# Nanobody edits against an ANR family transcriptional regulator from Serratia fonticola

Target sequence: MLTYIEYAESAASLEKSRLFRDAASDWSRAASAARTPVNREWASIRAAYCNHAIHRPQWFENRGPVF

Starting nanobody, numbered sequentially along the chain: QVKLEESGGGLVQAGGSLRLSCAASGRNLRLYVIGWFRQTPGKERELVAAIYLFFGETHYADSVKGRFTISRDNAKSTVYLQMNSLKPEDTAVYYCAAENLVTGKTYWGPGTQVTVSS

Backbone model:
Amino acid sequence: MLTYIEYAESAASLEKSRLFRDAASDWSRAASAARTPVNREWASIRAAYCNHAIHRPQWFENRGPVF
Amino acid sequence: QVKLEESGGGLVQAGGSLRLSCAASGRNLRLYVIGWFRQTPGKERELVAAIYLFFGETHYADSVKGRFTISRDNAKSTVYLQMNSLKPEDTAVYYCAAENLVTGKTYWGPGTQVTVSS
């Protein structure tokens, strides 16, 4: 449906708004849409980053996720 | 498994500098955030600085911003904490920690003492 870039831009915008759960979902969709191994790995690890931010806020100072 | 060993701690006068090193060994280190936590007696461990190994993205506690810099050398699998303008309040045991972003598994080093005298 959407391209890698469209999912990645949506995910990045959601991260900027600290909506990490929705960002992780869109990074995962970007990974599924990726046509190169580099983009797939990058997006997959970025989704893991977003999930980590949700569940492990001790690694973030005052910049934790918004639920 | 990830093993972590800290080095570089010691005694320094206020205003001085130290560089801590955290040597990491293990598989898939690119999937980890590595950082430094510190602890004084009677208090909980607190984040000092963190670096996400794949992205190079860093985070700092407000109390150390502008004074401490975290960096990495991926070829040596080592993370550094450059501590400048040290204050007596920075006195603590400094622990390196590594956490897998996918599994949430956390590994800790044994800690290194930093003592800042006035």

All structures and binding outcomes were computed rather than measured, so experiments might show otherwise.

## Val33 to Tyr and Leu101 to Tyr

This candidate was predicted to bind far less tightly than the starting design, which remained the incumbent. Val33 in CDR1 had touched target Trp59, and Leu101 in CDR3 had met target Ala48, Tyr49 and His52. The new complex could not be modelled reliably, so crowding by the larger rings was only a possibility.

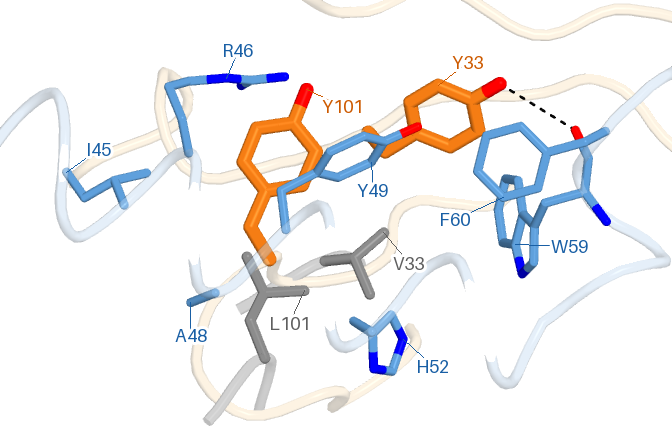
Val33 to Tyr and Leu101 to Tyr near target Tyr49, His52 and Trp59, with old side chains gray, new ones orange and target residues blue. In every panel, a dashed line is a polar contact in that particular model; only those that persist from model to model count as bonds in the text.

## Tyr32 to Met and Glu99 to Asp

Predicted binding improved, and this candidate became the incumbent. CDR1 position 32 made no stable target contact before or after. In CDR3, Asp99 kept the glutamate's hydrogen bonds to target His52 and Trp59 and its salt bridge to Arg56, while the binder's Gly104 gained a backbone hydrogen bond to that arginine. The shorter acid may have let the loop settle better, although neither edit was tested alone.

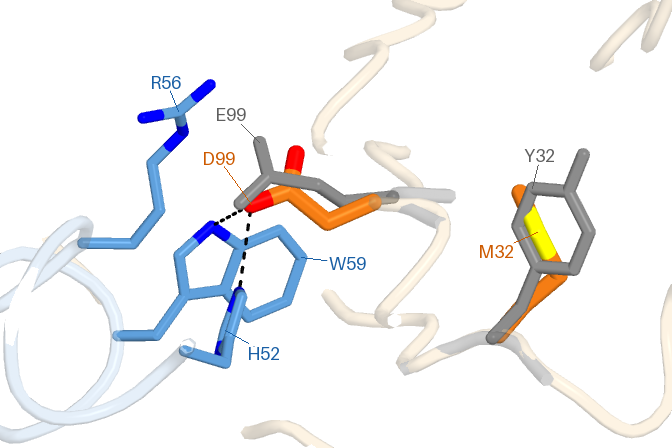
Tyr32 to Met and Glu99 to Asp, with target His52, Arg56 and Trp59.

## Arg30 to Leu and Leu101 to Tyr

By the model's reckoning, this candidate was a much weaker binder than the incumbent. Uncharged leucine in CDR1 lost the salt bridge to target Glu41. Tyr101 reached beyond target His52 to Ile45, Ala48 and Tyr49, but the binder's Asp99 no longer rested against His52. Wider coverage apparently did not offset these losses.

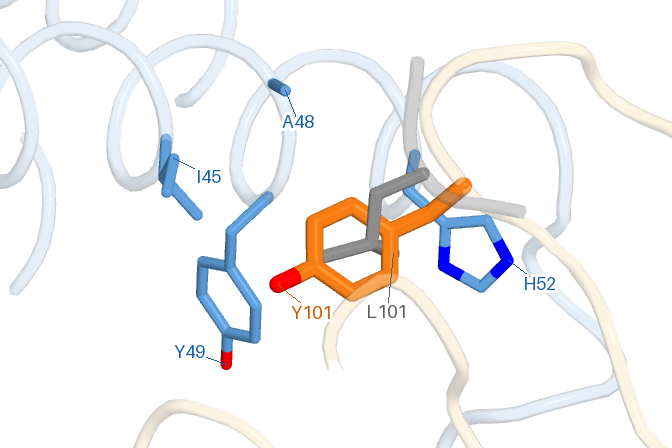
Leu101 to Tyr beside target Ile45, Ala48, Tyr49 and His52.

## Tyr52 to Phe and Phe54 to Ser

These CDR2 edits left the nanobody a far weaker predicted binder. Phe52 still met target Tyr49 and Phe60 but, lacking a hydroxyl, lost the hydrogen bond to His52. Phe54 had covered target Glu41, Trp42 and Ile45, whereas serine only grazed Ile45, probably leaving a largely nonpolar patch exposed.

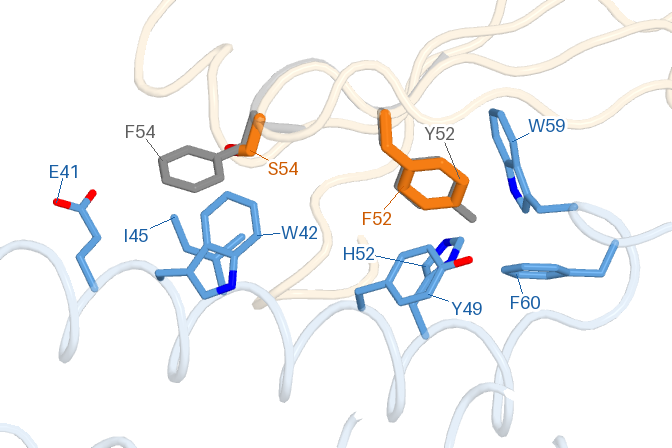
Tyr52 to Phe and Phe54 to Ser near target Trp42, Ile45, Tyr49 and His52.

## Tyr52 to Gly and Phe54 to Leu

The nanobody with these edits was a much weaker predicted hit than the incumbent. The original rings had spanned target residues including Trp42, Ile45, Tyr49 and Phe60. Removing both plausibly cost substantial buried surface, but no dependable binding geometry emerged to confirm this.

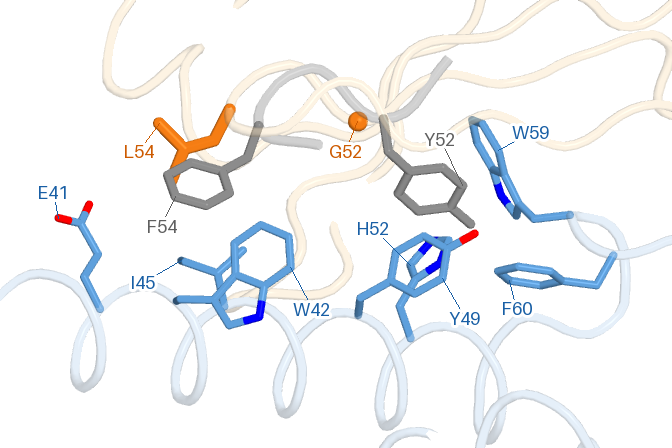
Tyr52 to Gly and Phe54 to Leu near target Trp42, Ile45, Tyr49 and Phe60.

## Glu57 to Gly and Leu101 to Phe

Here predicted binding deteriorated sharply. Glycine in CDR2 gave up a salt bridge to target Arg46 and a hydrogen bond to Tyr49. Phe101 spread across target Ile45, Ala48, Tyr49 and His52, while the binder's Asp99 again lost its close fit against His52, suggesting that a ring at 101 disturbed its neighbor.

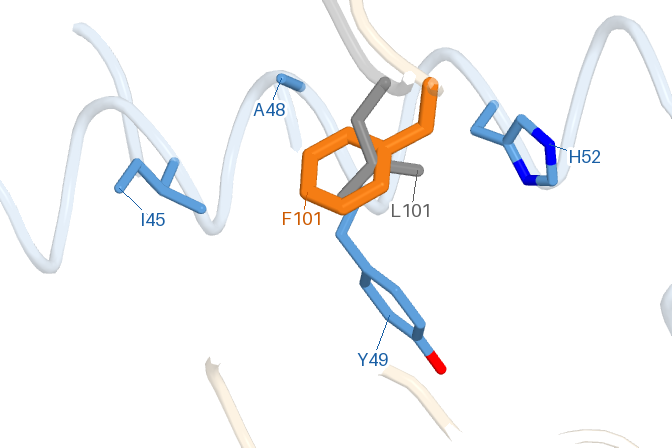
Leu101 to Phe beside target Ile45, Ala48, Tyr49 and His52.

## Tyr52 to Phe and Leu101 to Gln

The modelled complex with this candidate was far less tight than the incumbent's. Both original residues had touched target His52, the tyrosine through a hydrogen bond. Losing that hydroxyl and making position 101 polar may both have mattered, but the predicted arrangement was too uncertain to tell.

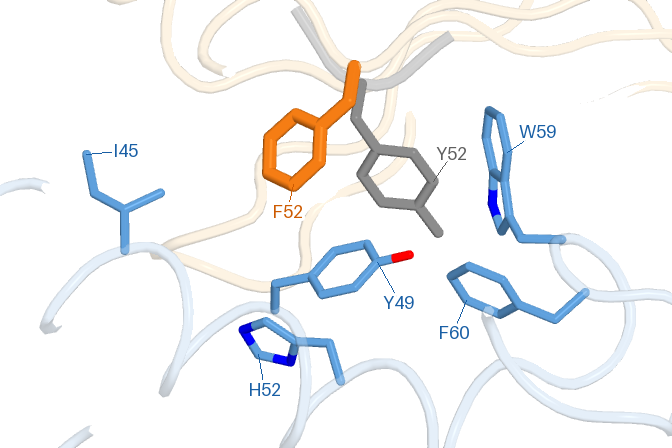
Tyr52 to Phe near target Tyr49, His52 and Phe60.

## Glu57 to Tyr and Ala98 to Pro

Predicted binding worsened greatly. Tyr57 lay against target Arg46 and Tyr49 but replaced the Arg46 salt bridge with a hydrogen bond. In CDR3, Pro98 only brushed target Trp59, as alanine had, while the binder's Ala50 lost contact with that ring. The missing charge or proline's backbone constraint could have been responsible.

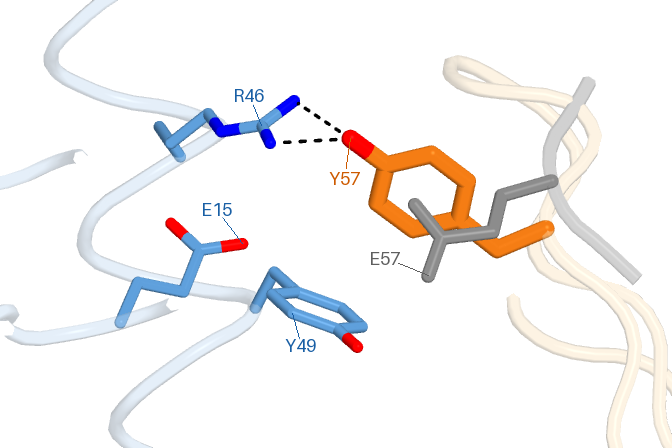
Glu57 to Tyr with target Glu15, Arg46 and Tyr49.

## Val33 to Ile and Phe54 to Trp

The model rated this candidate a much weaker binder than the incumbent. Ile33 kept target Trp59 and added His52. Trp54 retained target Glu41 and Ile45 but lost Trp42, and the binder's adjacent Phe55 lost target Tyr49. The bulkier indole may have fitted this helical surface poorly.

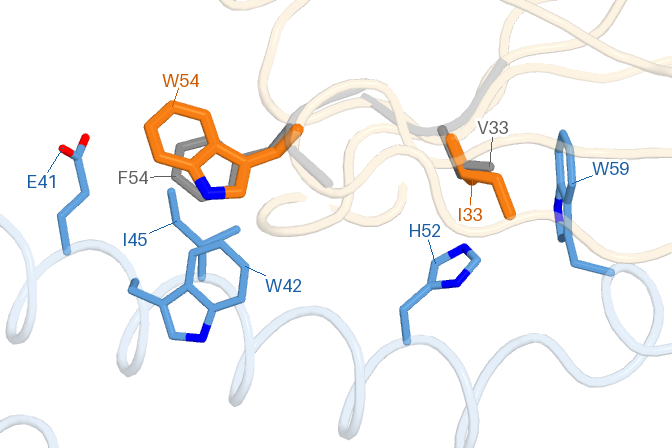
Val33 to Ile and Phe54 to Trp near target Trp42, Ile45, His52 and Trp59.

## Leu31 to Tyr and Gly104 to Glu

These edits made the nanobody a stronger predicted binder and the new incumbent. Tyr31 in CDR1 preserved leucine's contact with target Ile45 and added a hydrogen bond to Glu41. Glu104 in CDR3 kept the backbone bond to target Arg56, and its side chain hydrogen-bonded to His55. These additions apparently outweighed the hydrogen bonds lost by the binder's Tyr52 and Glu57.

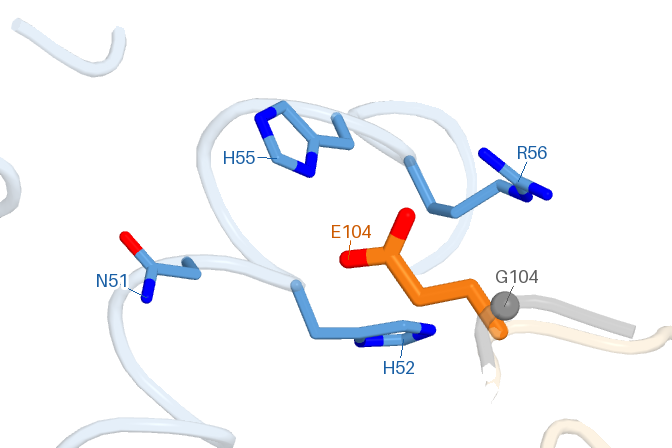
Gly104 to Glu near target His52, His55 and Arg56.

## Ala50 to Ile and Thr106 to Ser

This candidate was a stronger predicted hit than the incumbent and replaced it. Ile50 in CDR2 met target Trp59, as alanine had, offering more hydrocarbon to the indole. Ser106 in CDR3 hydrogen-bonded to target Arg56, which threonine had scarcely reached. Either edit could have supplied the gain.

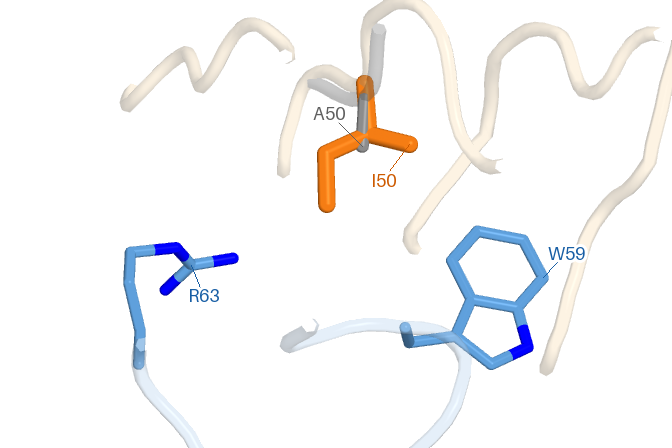
Ala50 to Ile with target Trp59 and Arg63.

## Val33 to Gln and Phe55 to Tyr

Predicted binding fell steeply. Gln33 stayed against target Trp59 and hydrogen-bonded to His52. Tyr55 in CDR2 added hydrogen bonds to the target backbone at Trp42 and Arg46 but lost Tyr49, and the binder's Ser106 lost its bond to target Arg56. The new polar groups may not have repaid the cost of shedding water.

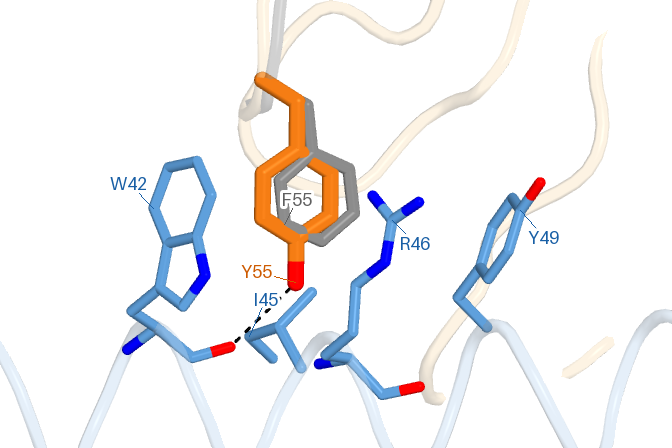
Phe55 to Tyr beside target Trp42, Ile45, Arg46 and Tyr49.

## Arg30 to Val and Asp99 to Ser

The complex with this candidate was predicted to be far less tight than the incumbent's. The edits removed the charges that had paired with target Glu41 and Arg56, respectively. That loss was a plausible cause, although the model could not place the nanobody with any certainty.

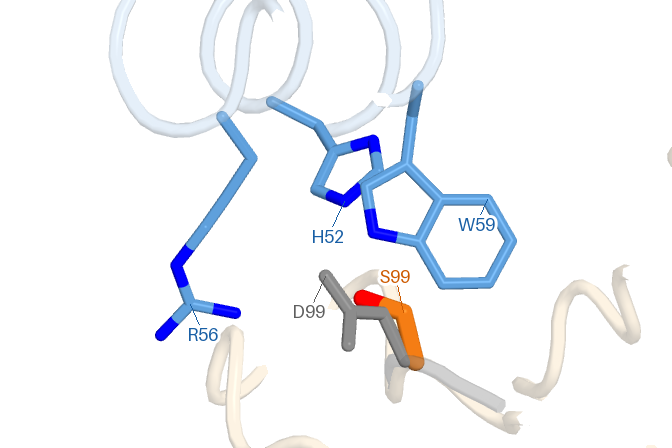
Asp99 to Ser, laid onto the incumbent's pose, with target His52, Arg56 and Trp59.

## Tyr52 to Phe and Asp99 to Gly

Computed binding worsened markedly. Phe52 preserved the contact with target Tyr49. Gly99 lost the links to target His52, Arg56 and Trp59 and merely skimmed Phe67, while the binder's Glu104 lost its hydrogen bond to target His55. This suggested that the acid at 99 helped organize CDR3.

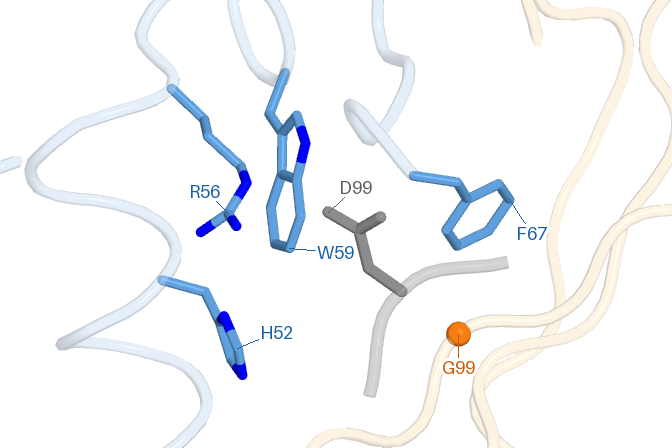
Asp99 to Gly with target His52, Arg56, Trp59 and Phe67.

## Phe54 to Pro and Glu57 to Asp

According to the model, this candidate bound much more weakly than the incumbent. Proline removed the ring covering target Trp42 and Ile45, and aspartate shortened the acid paired with target Arg46. Without a trustworthy model of the complex, distortion of CDR2 remained conjecture.

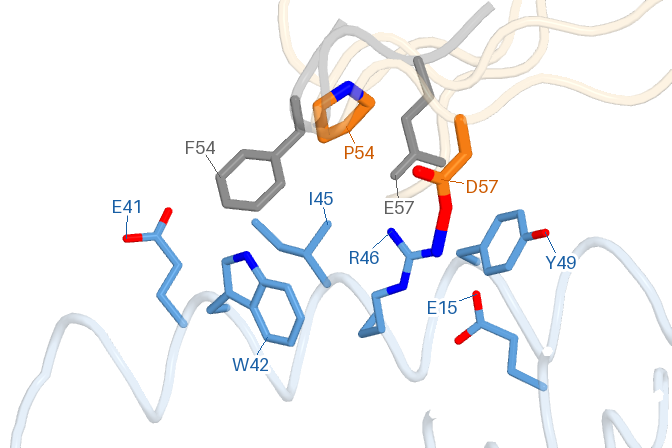
Phe54 to Pro and Glu57 to Asp near target Trp42, Ile45 and Arg46.

## Phe54 to Ile and Phe55 to Glu

These edits left a far weaker predicted binder. The phenylalanines had together covered target Glu41, Trp42, Ile45, Arg46 and Tyr49. Ile54 retained only Ile45, and Glu55 only Trp42, forming no salt bridge to Arg46. The binder's Tyr31 also lost its contacts, suggesting that the rings supported the neighboring loop.

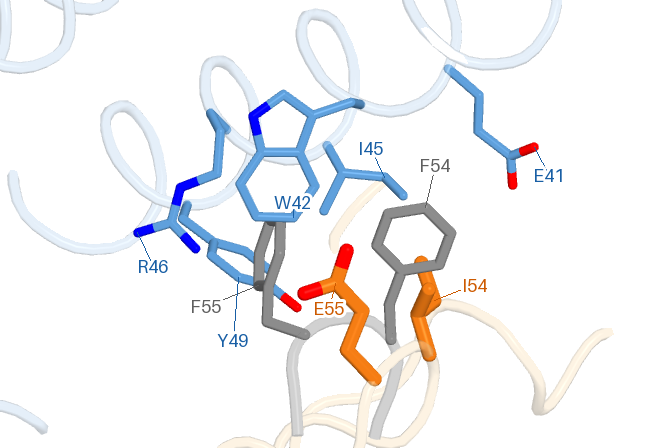
Phe54 to Ile and Phe55 to Glu near target Trp42, Ile45, Arg46 and Tyr49.

## Tyr31 to Asp and Glu104 to Tyr

This candidate was a weaker predicted hit than the incumbent. Asp31 lost the hydrogen bond to target Glu41, a like charge, and made only glancing contact with Ile45. Tyr104 kept the bonds to target His55 and Arg56 and also reached His52, so position 31 seemed the likelier source of the decline.

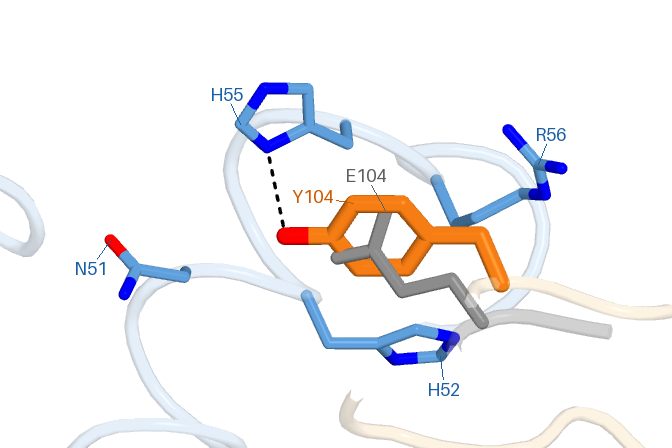
Glu104 to Tyr near target His52, His55 and Arg56.

## Tyr31 to Ala and Leu101 to Tyr

Predicted binding deteriorated severely. Alanine was too short to maintain contact with target Glu41 or Ile45. Tyr101 added target Ile45 and Ala48, but the binder's Asp99 lost its fit against target His52 and its hydrogen bond to Trp59, again consistent with crowding.

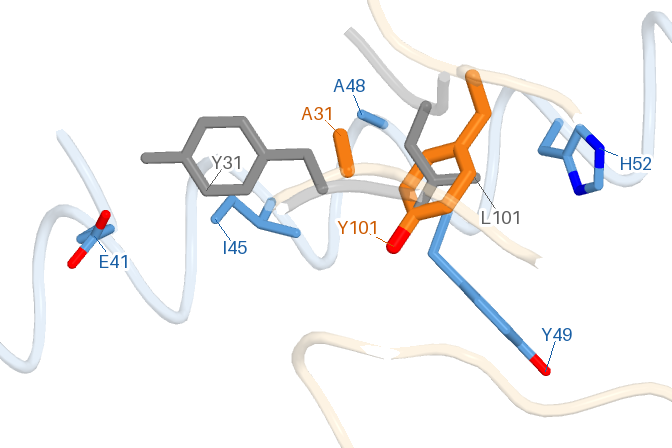
Tyr31 to Ala and Leu101 to Tyr near target Glu41, Ile45, Tyr49 and His52.

## The final design and what the target wants

The best design carried Tyr31, Met32, Ile50, Asp99, Glu104 and Ser106. It was predicted to bind far better than the start, with a confidently modelled interface.

Final sequence: QVKLEESGGGLVQAGGSLRLSCAASGRNLRYMVIGWFRQTPGKERELVAIIYLFFGETHYADSVKGRFTISRDNAKSTVYLQMNSLKPEDTAVYYCAADNLVTEKSYWGPGTQVTVSS

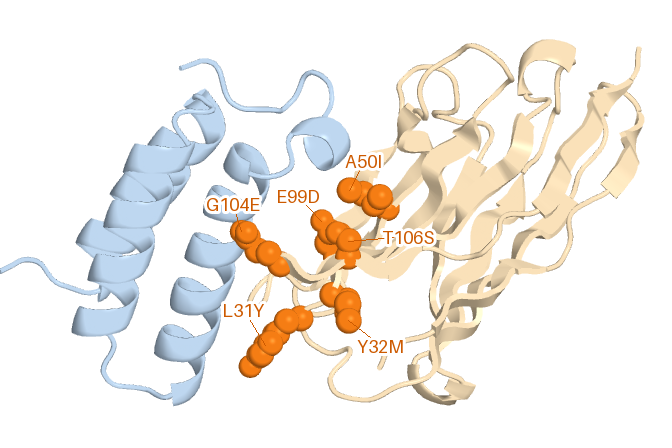
The final complex, with the target pale blue, the binder pale orange and side chains differing from the start as orange spheres.

Because edits came in pairs, single-position preferences remained inferences. The predictions favored aromatic binder residues along the target helix from Glu41 to Tyr49: Tyr31, Tyr52, Phe54 and Phe55. Around target Trp59, they favored nonpolar side chains: Val33, Ile50, Ala97 and framework Phe37 and Leu47. They also favored complementary charges, with binder Arg30, Glu57 and Asp99 facing target Glu41, Arg46 and Arg56, respectively, and hydrogen bonds from binder Glu104 and Ser106 to target His55 and Arg56.

The predictions disfavored removing those salt bridges, shrinking Tyr31, or replacing Val33, Leu101 or the CDR2 aromatics with any residue tried. Rings at binder position 101 were especially instructive: they could touch more of the target, yet repeatedly accompanied a poorer fit at Asp99 and weaker predicted binding.